Nanobody mutations against a Nocardia recombinase family protein

The target is a recombinase family protein from Nocardia, or possibly one domain of it: MSYAFTCIPLAYGYVRTDLVAPQRLAETVARLTAAAADHGHELATVFYEDSPQSAALPEAFAELTIECRRSGAHTVFTLPGHLGGMAIPRICLLDFLAARGNAHVWELSS

The starting binder is a nanobody, numbered sequentially rather than by an antibody scheme: EVQLVESGGGVVQPGGSLRLSCAASGFTSDDYMDYWYRQAAGIERELIATIYSDGSTRYVDSVKGRFTISRDNSENTMYLQMNSLRAEDTGLYYCARLDFGDIIRFYWGQGTLVTVSS

Predicted structure:
Amino acid sequence: MSYAFTCIPLAYGYVRTDLVAPQRLAETVARLTAAAADHGHELATVFYEDSPQSAALPEAFAELTIECRRSGAHTVFTLPGHLGGMAIPRICLLDFLAARGNAHVWELSS
Amino acid sequence: EVQLVESGGGVVQPGGSLRLSCAASGFTSDDYMDYWYRQAAGIERELIATIYSDGSTRYVDSVKGRFTISRDNSENTMYLQMNSLRAEDTGLYYCARLDFGDIIRFYWGQGTLVTVSS
């Protein structure tokens, strides 16, 4: 095995499991992985969020933010709609991710 | 009891000015981000202005140069100064807070009505 000494930037994925049929989850992760690769990133981990029902920060989103800060990954790949429809507005989640995770979101095209 | 309460809405002519207030009470954290949203009839709420924990601000293009978000920490109050008002600024204005307490949580105010008409 041979490889050049390079560091491909890591990225993470975020998936709302209530928005994806269980049998299509593997396909969804494959789409995120391909999108990350197309943008020069290695998709390291996908964070899965159930249907959060409260005004509190969703648990998987909080863990994602901590991991971005820890690892220095600054791009999160997700699907349209997966940051919406929760008690905290999408733009406020993006603000939190930027402020505490130093990261931003790339939404795949539908 | 944690509350955000807007005030200062009213009727104003095009080109006029109005200052909205958002009084915060019951919050124990000093680390938060505050927002103003507005909602015209039949439309989803639109974010218009943000003030971050460090005091920096951000505006949507439709209000840049006309609206100013600010904060008075001694009064636990956030403001929206609205100048050069237009008919399309009519709507229900909400303040909101993402509070970085022990549990990070989002709060809405109840709204104050702004009507811009000649």
């Amino acid at each position: 095995m041979s490889y050049a000494f390079t560091c491909i930037p890591l990225a993470y994925g975020y998936v709302r499991t209530d928005l994806v049929a269980p049998q299509r989850l593997a396909e969804t992760v494959a789409r995120l992985t391909a999108a990350a690769a197309d943008h020069g990133h290695e998709l390291a981990t996908v964070f899965y969020e159930d249907s959060p029902q409260s005004a509190a920060l969703p648990e998987a989103f909080a863990e994602l933010t901590i991991e971005c800060r820890r690892s220095g990954a600054h791009t999160v790949f997700t699907l349209p709609g997966h940051l919406g429809g929760m008690a905290i507005p999408r733009i406020c989640l993006l603000d939190f991710l930027a402020a505490r995770g130093n990261a931003h979101v790339w939404e795949l095209s539908s | 009891e944690v509350q955000l309460v807007e005030s200062g809405g009213g009727v104003v002519q095009p080109g006029g000015s109005l200052r909205l207030s958002c009084a915060a009470s019951g919050f124990t954290s000093d680390d938060y981000m505050d927002y103003w949203y507005r909602q015209a009839a039949g439309i989803e709420r639109e974010l218009i202005a943000t003030i971050y924990s460090d005091g920096s601000t951000r505006y949507v293009d439709s209000v840049k140069g006309r609206f100013t978000i600010s904060r008075d920490n001694s009064e636990n109050t956030m403001y929206l100064q609205m100048n050069s008002l237009r008919a399309e600024d009519t709507g229900l204005y909400y303040c909101a807070r993402l509070d970085f307490g022990d549990i990070i949580r989002f709060y809405w105010g109840q709204g104050t009505l702004v009507t811009v008409s000649s």

The site on the target combines a helix (Ile91, Cys92, Asp95, Phe96, Ala99, Arg100) with loop residues Ala55 to Leu57 and Ala87 to Pro89. The binder's CDR1 and CDR2 face the helix, CDR3 reaches both helix and loops, and framework residues add contacts. All structures and binding outcomes here are computational estimates, and none has been measured. Each step mutates the working design, meaning the best binder so far.

What happens if we change phenylalanine 106 to proline? This CDR3 residue rests against the target's Ile88, Pro89 and Cys92, and forms a backbone hydrogen bond with Ala55.

Result: Computed binding falls sharply, and no reliable complex emerges. Proline lacks an amide hydrogen and constrains the chain, so it probably disrupts the backbone pairing.

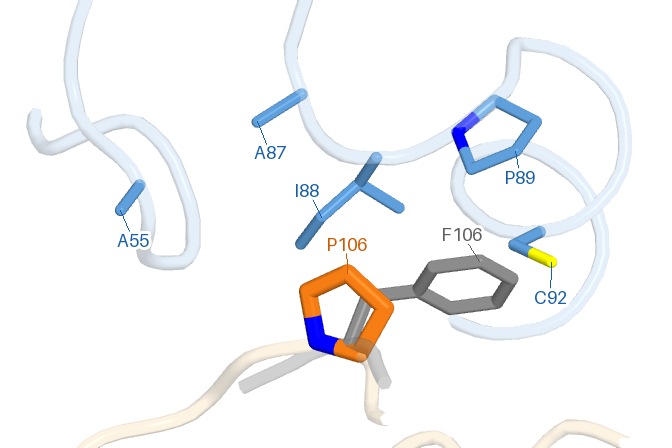
Phenylalanine 106 (gray) to proline (orange), with target Ala55, Ile88, Pro89 and Cys92 in blue. These views use one predicted model apiece and draw its polar contacts as dashes; the text counts only contacts that most of the models share.

What about phenylalanine 106 to isoleucine, starting from those same contacts?

Result: This variant is predicted to bind better and becomes the working design. Ile106 keeps the backbone bond and the packing, and also presses against target Ala55, while binder Tyr35 gains packing against Asp95. A nonpolar chain less bulky than the ring may fit more comfortably here.

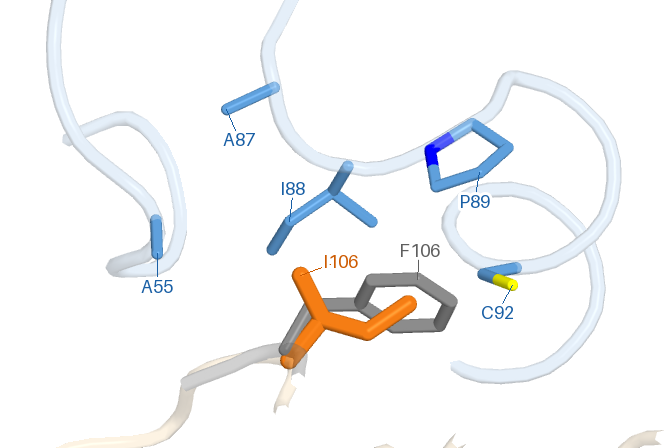
Phenylalanine 106 to isoleucine, with target Ala55, Ile88, Pro89 and Cys92.

Nearby in CDR3, Ile104 pairs its backbone with target Leu57 and lies against Leu57 and Phe96. How does isoleucine 104 to phenylalanine fare?

Result: The mutation is predicted to be very damaging, leaving the binder's placement uncertain. The ring may be too large for the space beside the paired backbones.

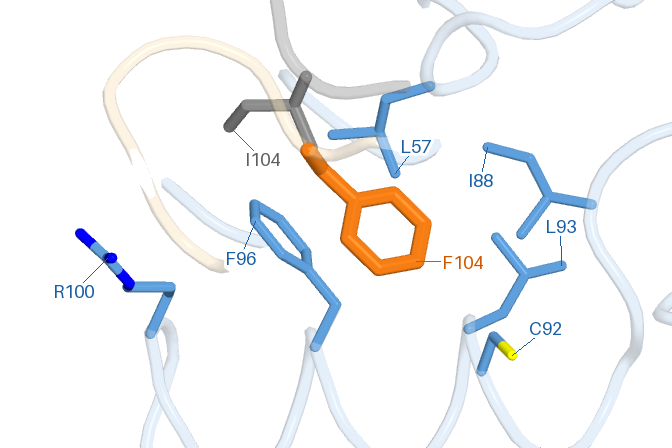
Isoleucine 104 to phenylalanine, with target residues including Leu57 and Phe96.

In CDR1, Tyr35 touches target Cys92 and Asp95 and hydrogen-bonds to the latter. What follows from tyrosine 35 to isoleucine?

Result: The variant is predicted to bind far worse and has no dependable docked structure. Isoleucine offers neither the ring's reach nor its hydroxyl, and either loss could matter.

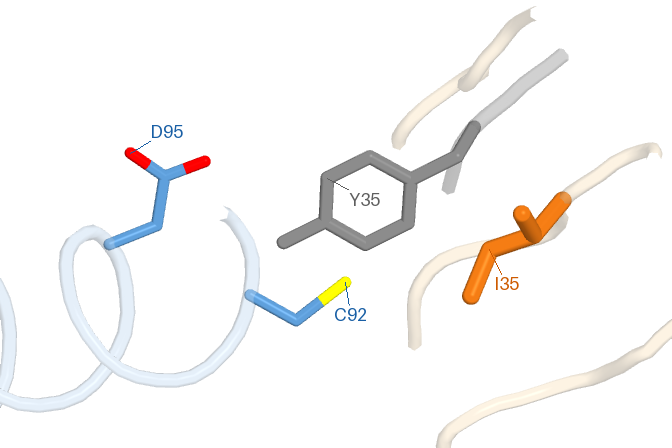
Tyrosine 35 to isoleucine, beside target Cys92 and Asp95.

Also in CDR1, Met33 leans on target Asp95. What would you expect from methionine 33 to phenylalanine?

Result: Computed binding goes up, and Phe33 joins Ile106 in the working design. The ring contacts target Ala99 as well as Asp95. A firmer nonpolar shape may sit on the helix better than flexible methionine does.

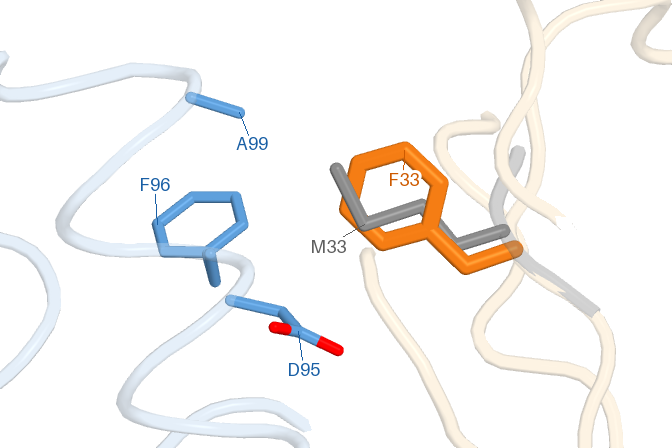
Methionine 33 to phenylalanine, with target Asp95, Phe96 and Ala99.

Tyr52 in CDR2 both touches and hydrogen-bonds to target Asp95. What does tyrosine 52 to phenylalanine do?

Result: It is predicted to strengthen binding, so Phe52 is carried forward. The ring stays against Asp95 without the hydrogen bond, and binder Arg58 now forms a salt bridge with that aspartate. Removing the hydroxyl plausibly makes room for a charged partner.

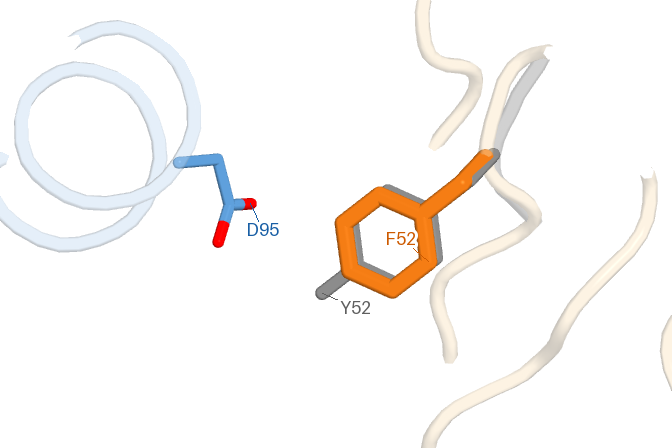
Tyrosine 52 to phenylalanine, beside target Asp95.

Asp31 in CDR1 makes a salt bridge with target Arg100. What happens on changing aspartate 31 to asparagine?

Result: Computed binding is about the same, and the working design keeps Asp31. The neutral amide only grazes Arg100, suggesting that this salt bridge contributes little overall.

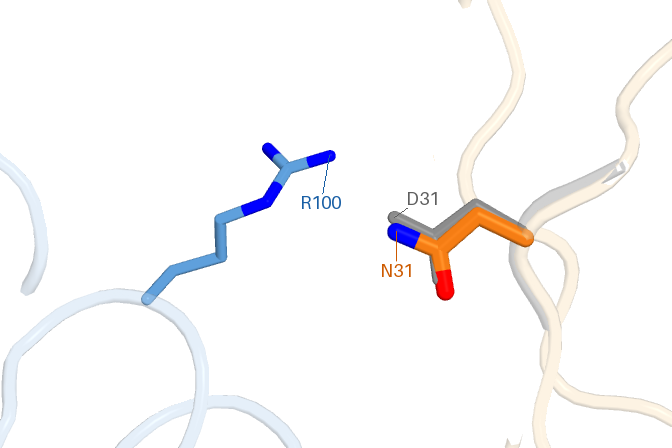
Aspartate 31 to asparagine, beside target Arg100.

In the working design, Leu98 of CDR3 sits against target Ile88 and Cys92. How does leucine 98 to valine turn out?

Result: Predicted binding drops steeply. Valine still touches Cys92 but no longer reaches Ile88, so the shorter chain probably leaves a gap in the nonpolar packing.

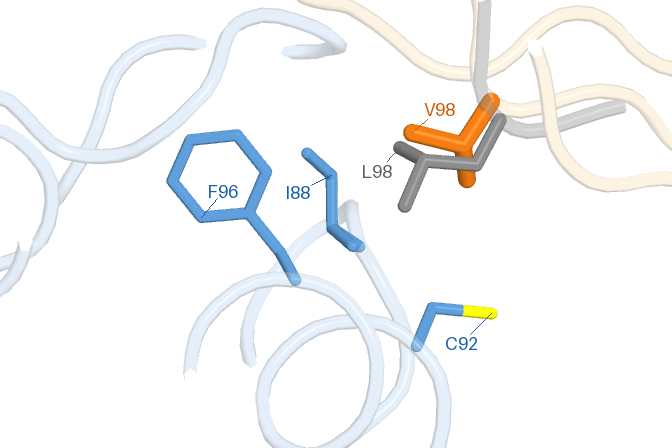
Leucine 98 to valine, with target Ile88, Cys92 and Phe96.

Binder Tyr35 now contacts target Cys92 and retains its hydrogen bond to Asp95. What about tyrosine 35 to arginine?

Result: This is predicted to destabilize the complex severely, and no trustworthy arrangement is found. Although arginine could in principle pair with Asp95, its charge apparently cannot replace the fit of the tyrosine.

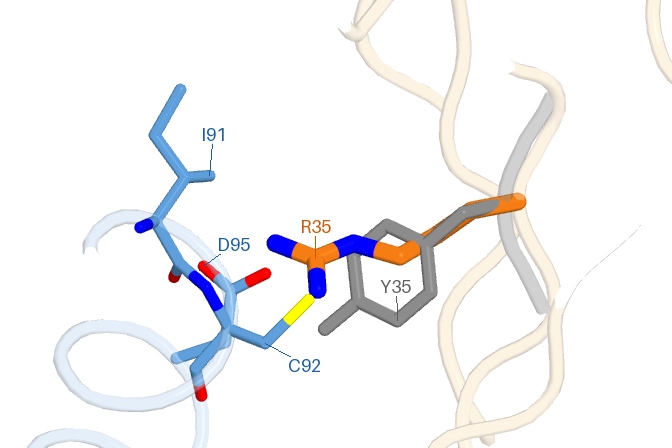
Tyrosine 35 to arginine, overlaid on the earlier design's pose, with target Ile91, Cys92 and Asp95.

Binder Ile106 currently nestles among target Ala55, Ile88 and Pro89, with its backbone bonded to Ala55. What comes of isoleucine 106 to methionine?

Result: The mutation is predicted to be tolerated, with no clear gain, so Ile106 stays. Methionine preserves the backbone bond and lies against Pro89 and Cys92, while binder Tyr37 loses contact with Pro89. The position seems to accept nonpolar chains of different shapes, provided the backbone can still pair.

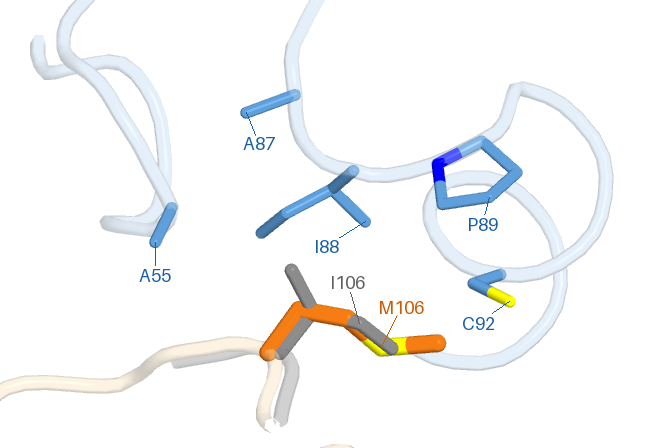
Isoleucine 106 to methionine, with target Ala55, Ile88, Pro89 and Cys92.

Binder Phe33 covers Asp95 and Ala99 on the target helix. Where does phenylalanine 33 to asparagine lead?

Result: The variant is predicted to bind much worse. Asn33 scarcely meets Asp95 and loses Ala99, which suggests that a small polar group covers this surface poorly.

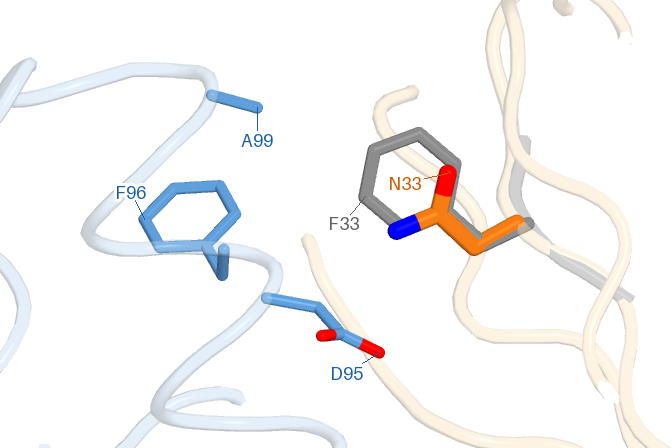
Phenylalanine 33 to asparagine, with target Asp95, Phe96 and Ala99.

What happens with tyrosine 35 to lysine, replacing the ring against target Cys92 and the hydrogen bond to Asp95?

Result: Computed binding goes far down, and the binder cannot be placed with confidence. As with arginine, a flexible cation seems a poor substitute for a rigid ring holding a hydroxyl in position.

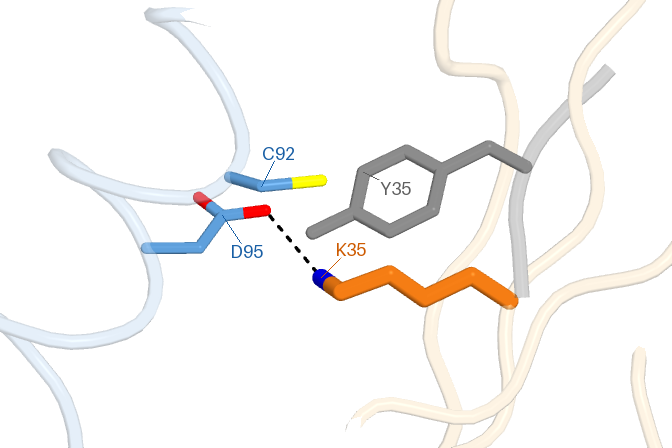
Tyrosine 35 to lysine, beside target Cys92 and Asp95.

Phe100 in CDR3 rests on target Phe96 and Arg100. What does phenylalanine 100 to methionine do?

Result: Computed binding holds about level, so Phe100 stays. Methionine keeps the packing and adds a backbone hydrogen bond to target Arg100, so an aromatic ring seems dispensable here.

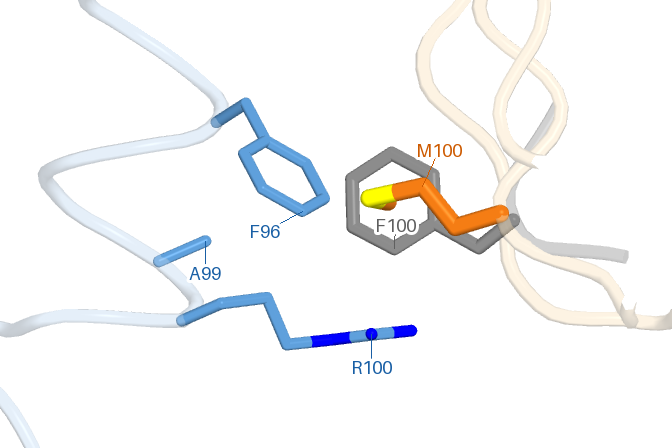
Phenylalanine 100 to methionine, with target Phe96, Ala99 and Arg100.

Arg105 in CDR3 lies along target Ala55 and Ala56. What is the effect of arginine 105 to aspartate?

Result: It is predicted to weaken binding. Asp105 touches only Ala56, and the flanking backbone bonds, from binder Ile104 to Leu57 and Ile106 to Ala55, disappear. Ile106 also trades its packing against Ala55 for Cys92. The likely cost is a disturbed alignment between CDR3 and the target loop.

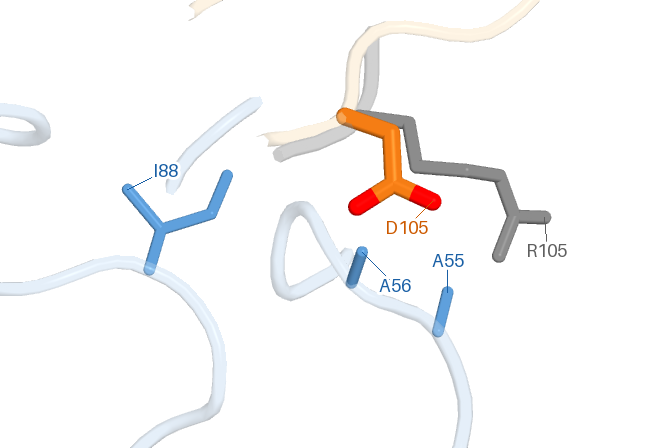
Arginine 105 to aspartate, with target Ala55, Ala56 and Ile88.

Binder Leu98 contacts target Ile88 and Cys92. How does leucine 98 to phenylalanine compare?

Result: Predicted binding is essentially unchanged, and Leu98 remains. The ring keeps those contacts and adds target Phe96. There appears to be room for more bulk, but little reward once Ile88 is reached.

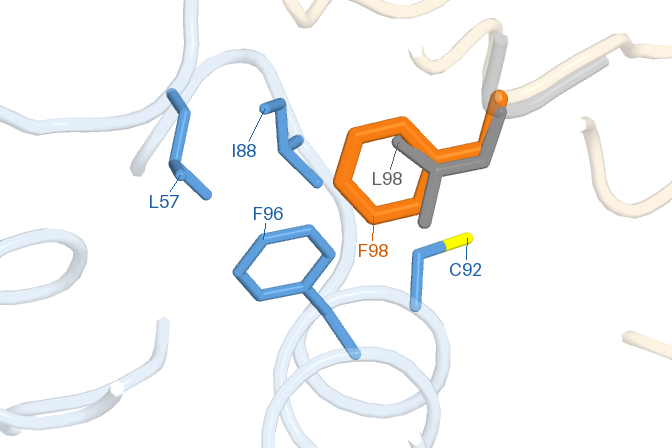
Leucine 98 to phenylalanine, with target Leu57, Ile88, Cys92 and Phe96.

And leucine 98 to lysine, at the same spot against target Ile88 and Cys92?

Result: This step is predicted to be highly damaging and yields no convincing complex. Lysine has the length, but would probably bury a charge among nonpolar residues.

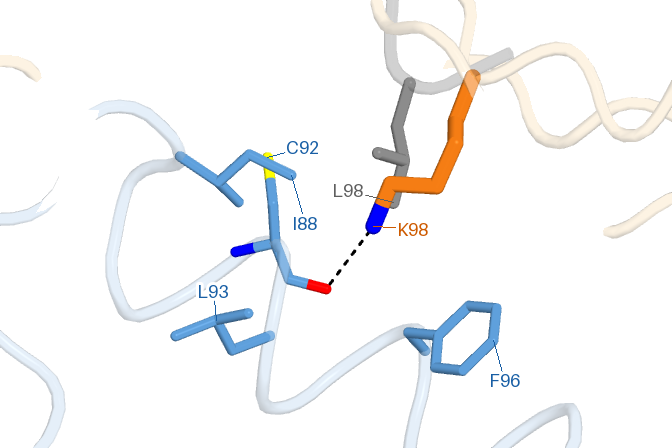
Leucine 98 to lysine, with target Ile88, Cys92, Leu93 and Phe96.

Ser53 in CDR2 has no consistent contact with the target. What about serine 53 to threonine?

Result: The mutation is predicted to be neutral, and Ser53 is retained. Threonine also makes no lasting contact, which probably explains the indifference.

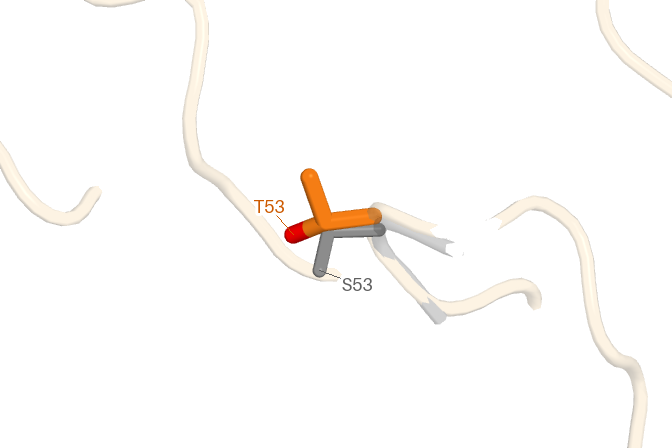
Serine 53 to threonine, with no target residue near enough to draw.

What follows from phenylalanine 33 to isoleucine, where the ring meets target Asp95 and Ala99?

Result: Computed binding hardly moves, and the working design keeps Phe33. Isoleucine touches only Asp95, but binder Phe100 picks up Ala99 and Ile106 picks up Cys92. A branched nonpolar chain seems adequate, perhaps helped by these adjustments.

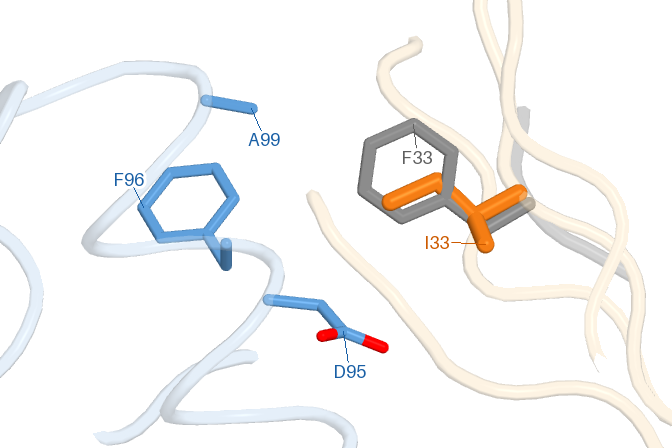
Phenylalanine 33 to isoleucine, with target Asp95, Phe96 and Ala99.

Binder Ile104 still lies against target Leu57 and Phe96, its backbone bonded to Leu57. How does isoleucine 104 to tyrosine fare?

Result: The variant is predicted to bind far worse. Tyrosine makes the same contacts, so these do not explain the loss. Together with the phenylalanine outcome, it suggests that aromatic bulk is unwelcome here.

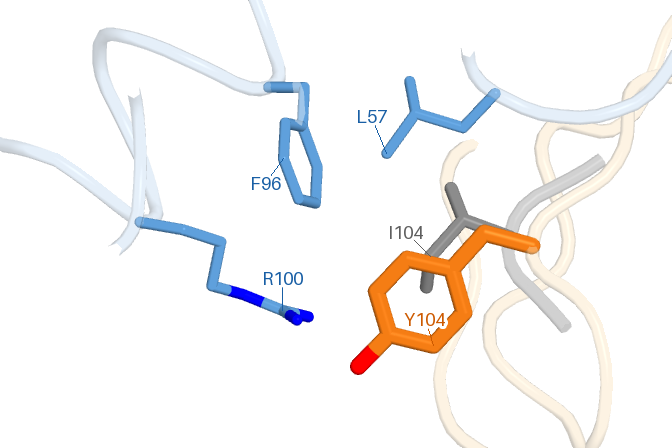
Isoleucine 104 to tyrosine, with target Leu57, Phe96 and Arg100.

The best design overall carries phenylalanine 106 to isoleucine, methionine 33 to phenylalanine and tyrosine 52 to phenylalanine. It is predicted to bind far better than the start, with a confidently modelled interface. Its sequence is: EVQLVESGGGVVQPGGSLRLSCAASGFTSDDYFDYWYRQAAGIERELIATIFSDGSTRYVDSVKGRFTISRDNSENTMYLQMNSLRAEDTGLYYCARLDFGDIIRIYWGQGTLVTVSS

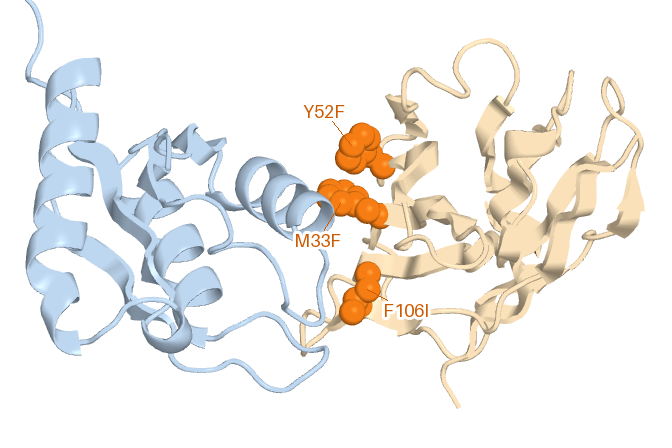
The whole final complex, with the target pale blue, the binder pale orange and the mutated side chains as orange spheres.

What, then, does this target want from a binder? Along the target loops, the predictions favor a CDR3 whose backbone pairs with Ala55 and Leu57, with isoleucine at binder position 104, arginine rather than aspartate at 105, and isoleucine or methionine at 106. At position 98 they favor a nonpolar chain long enough to reach target Ile88, such as leucine or phenylalanine, while binder position 100 accepts phenylalanine or methionine.

Around target Asp95, the predictions favor tyrosine at binder position 35, phenylalanine or isoleucine at 33, and phenylalanine at 52, with Arg58 supplying the salt bridge. Positions 31 and 53 tolerate the conservative changes tried. The choices predicted to cost most are proline at 106, aromatic rings at 104, a short or charged chain at 98, a small polar one at 33, and aliphatic or positively charged replacements for Tyr35.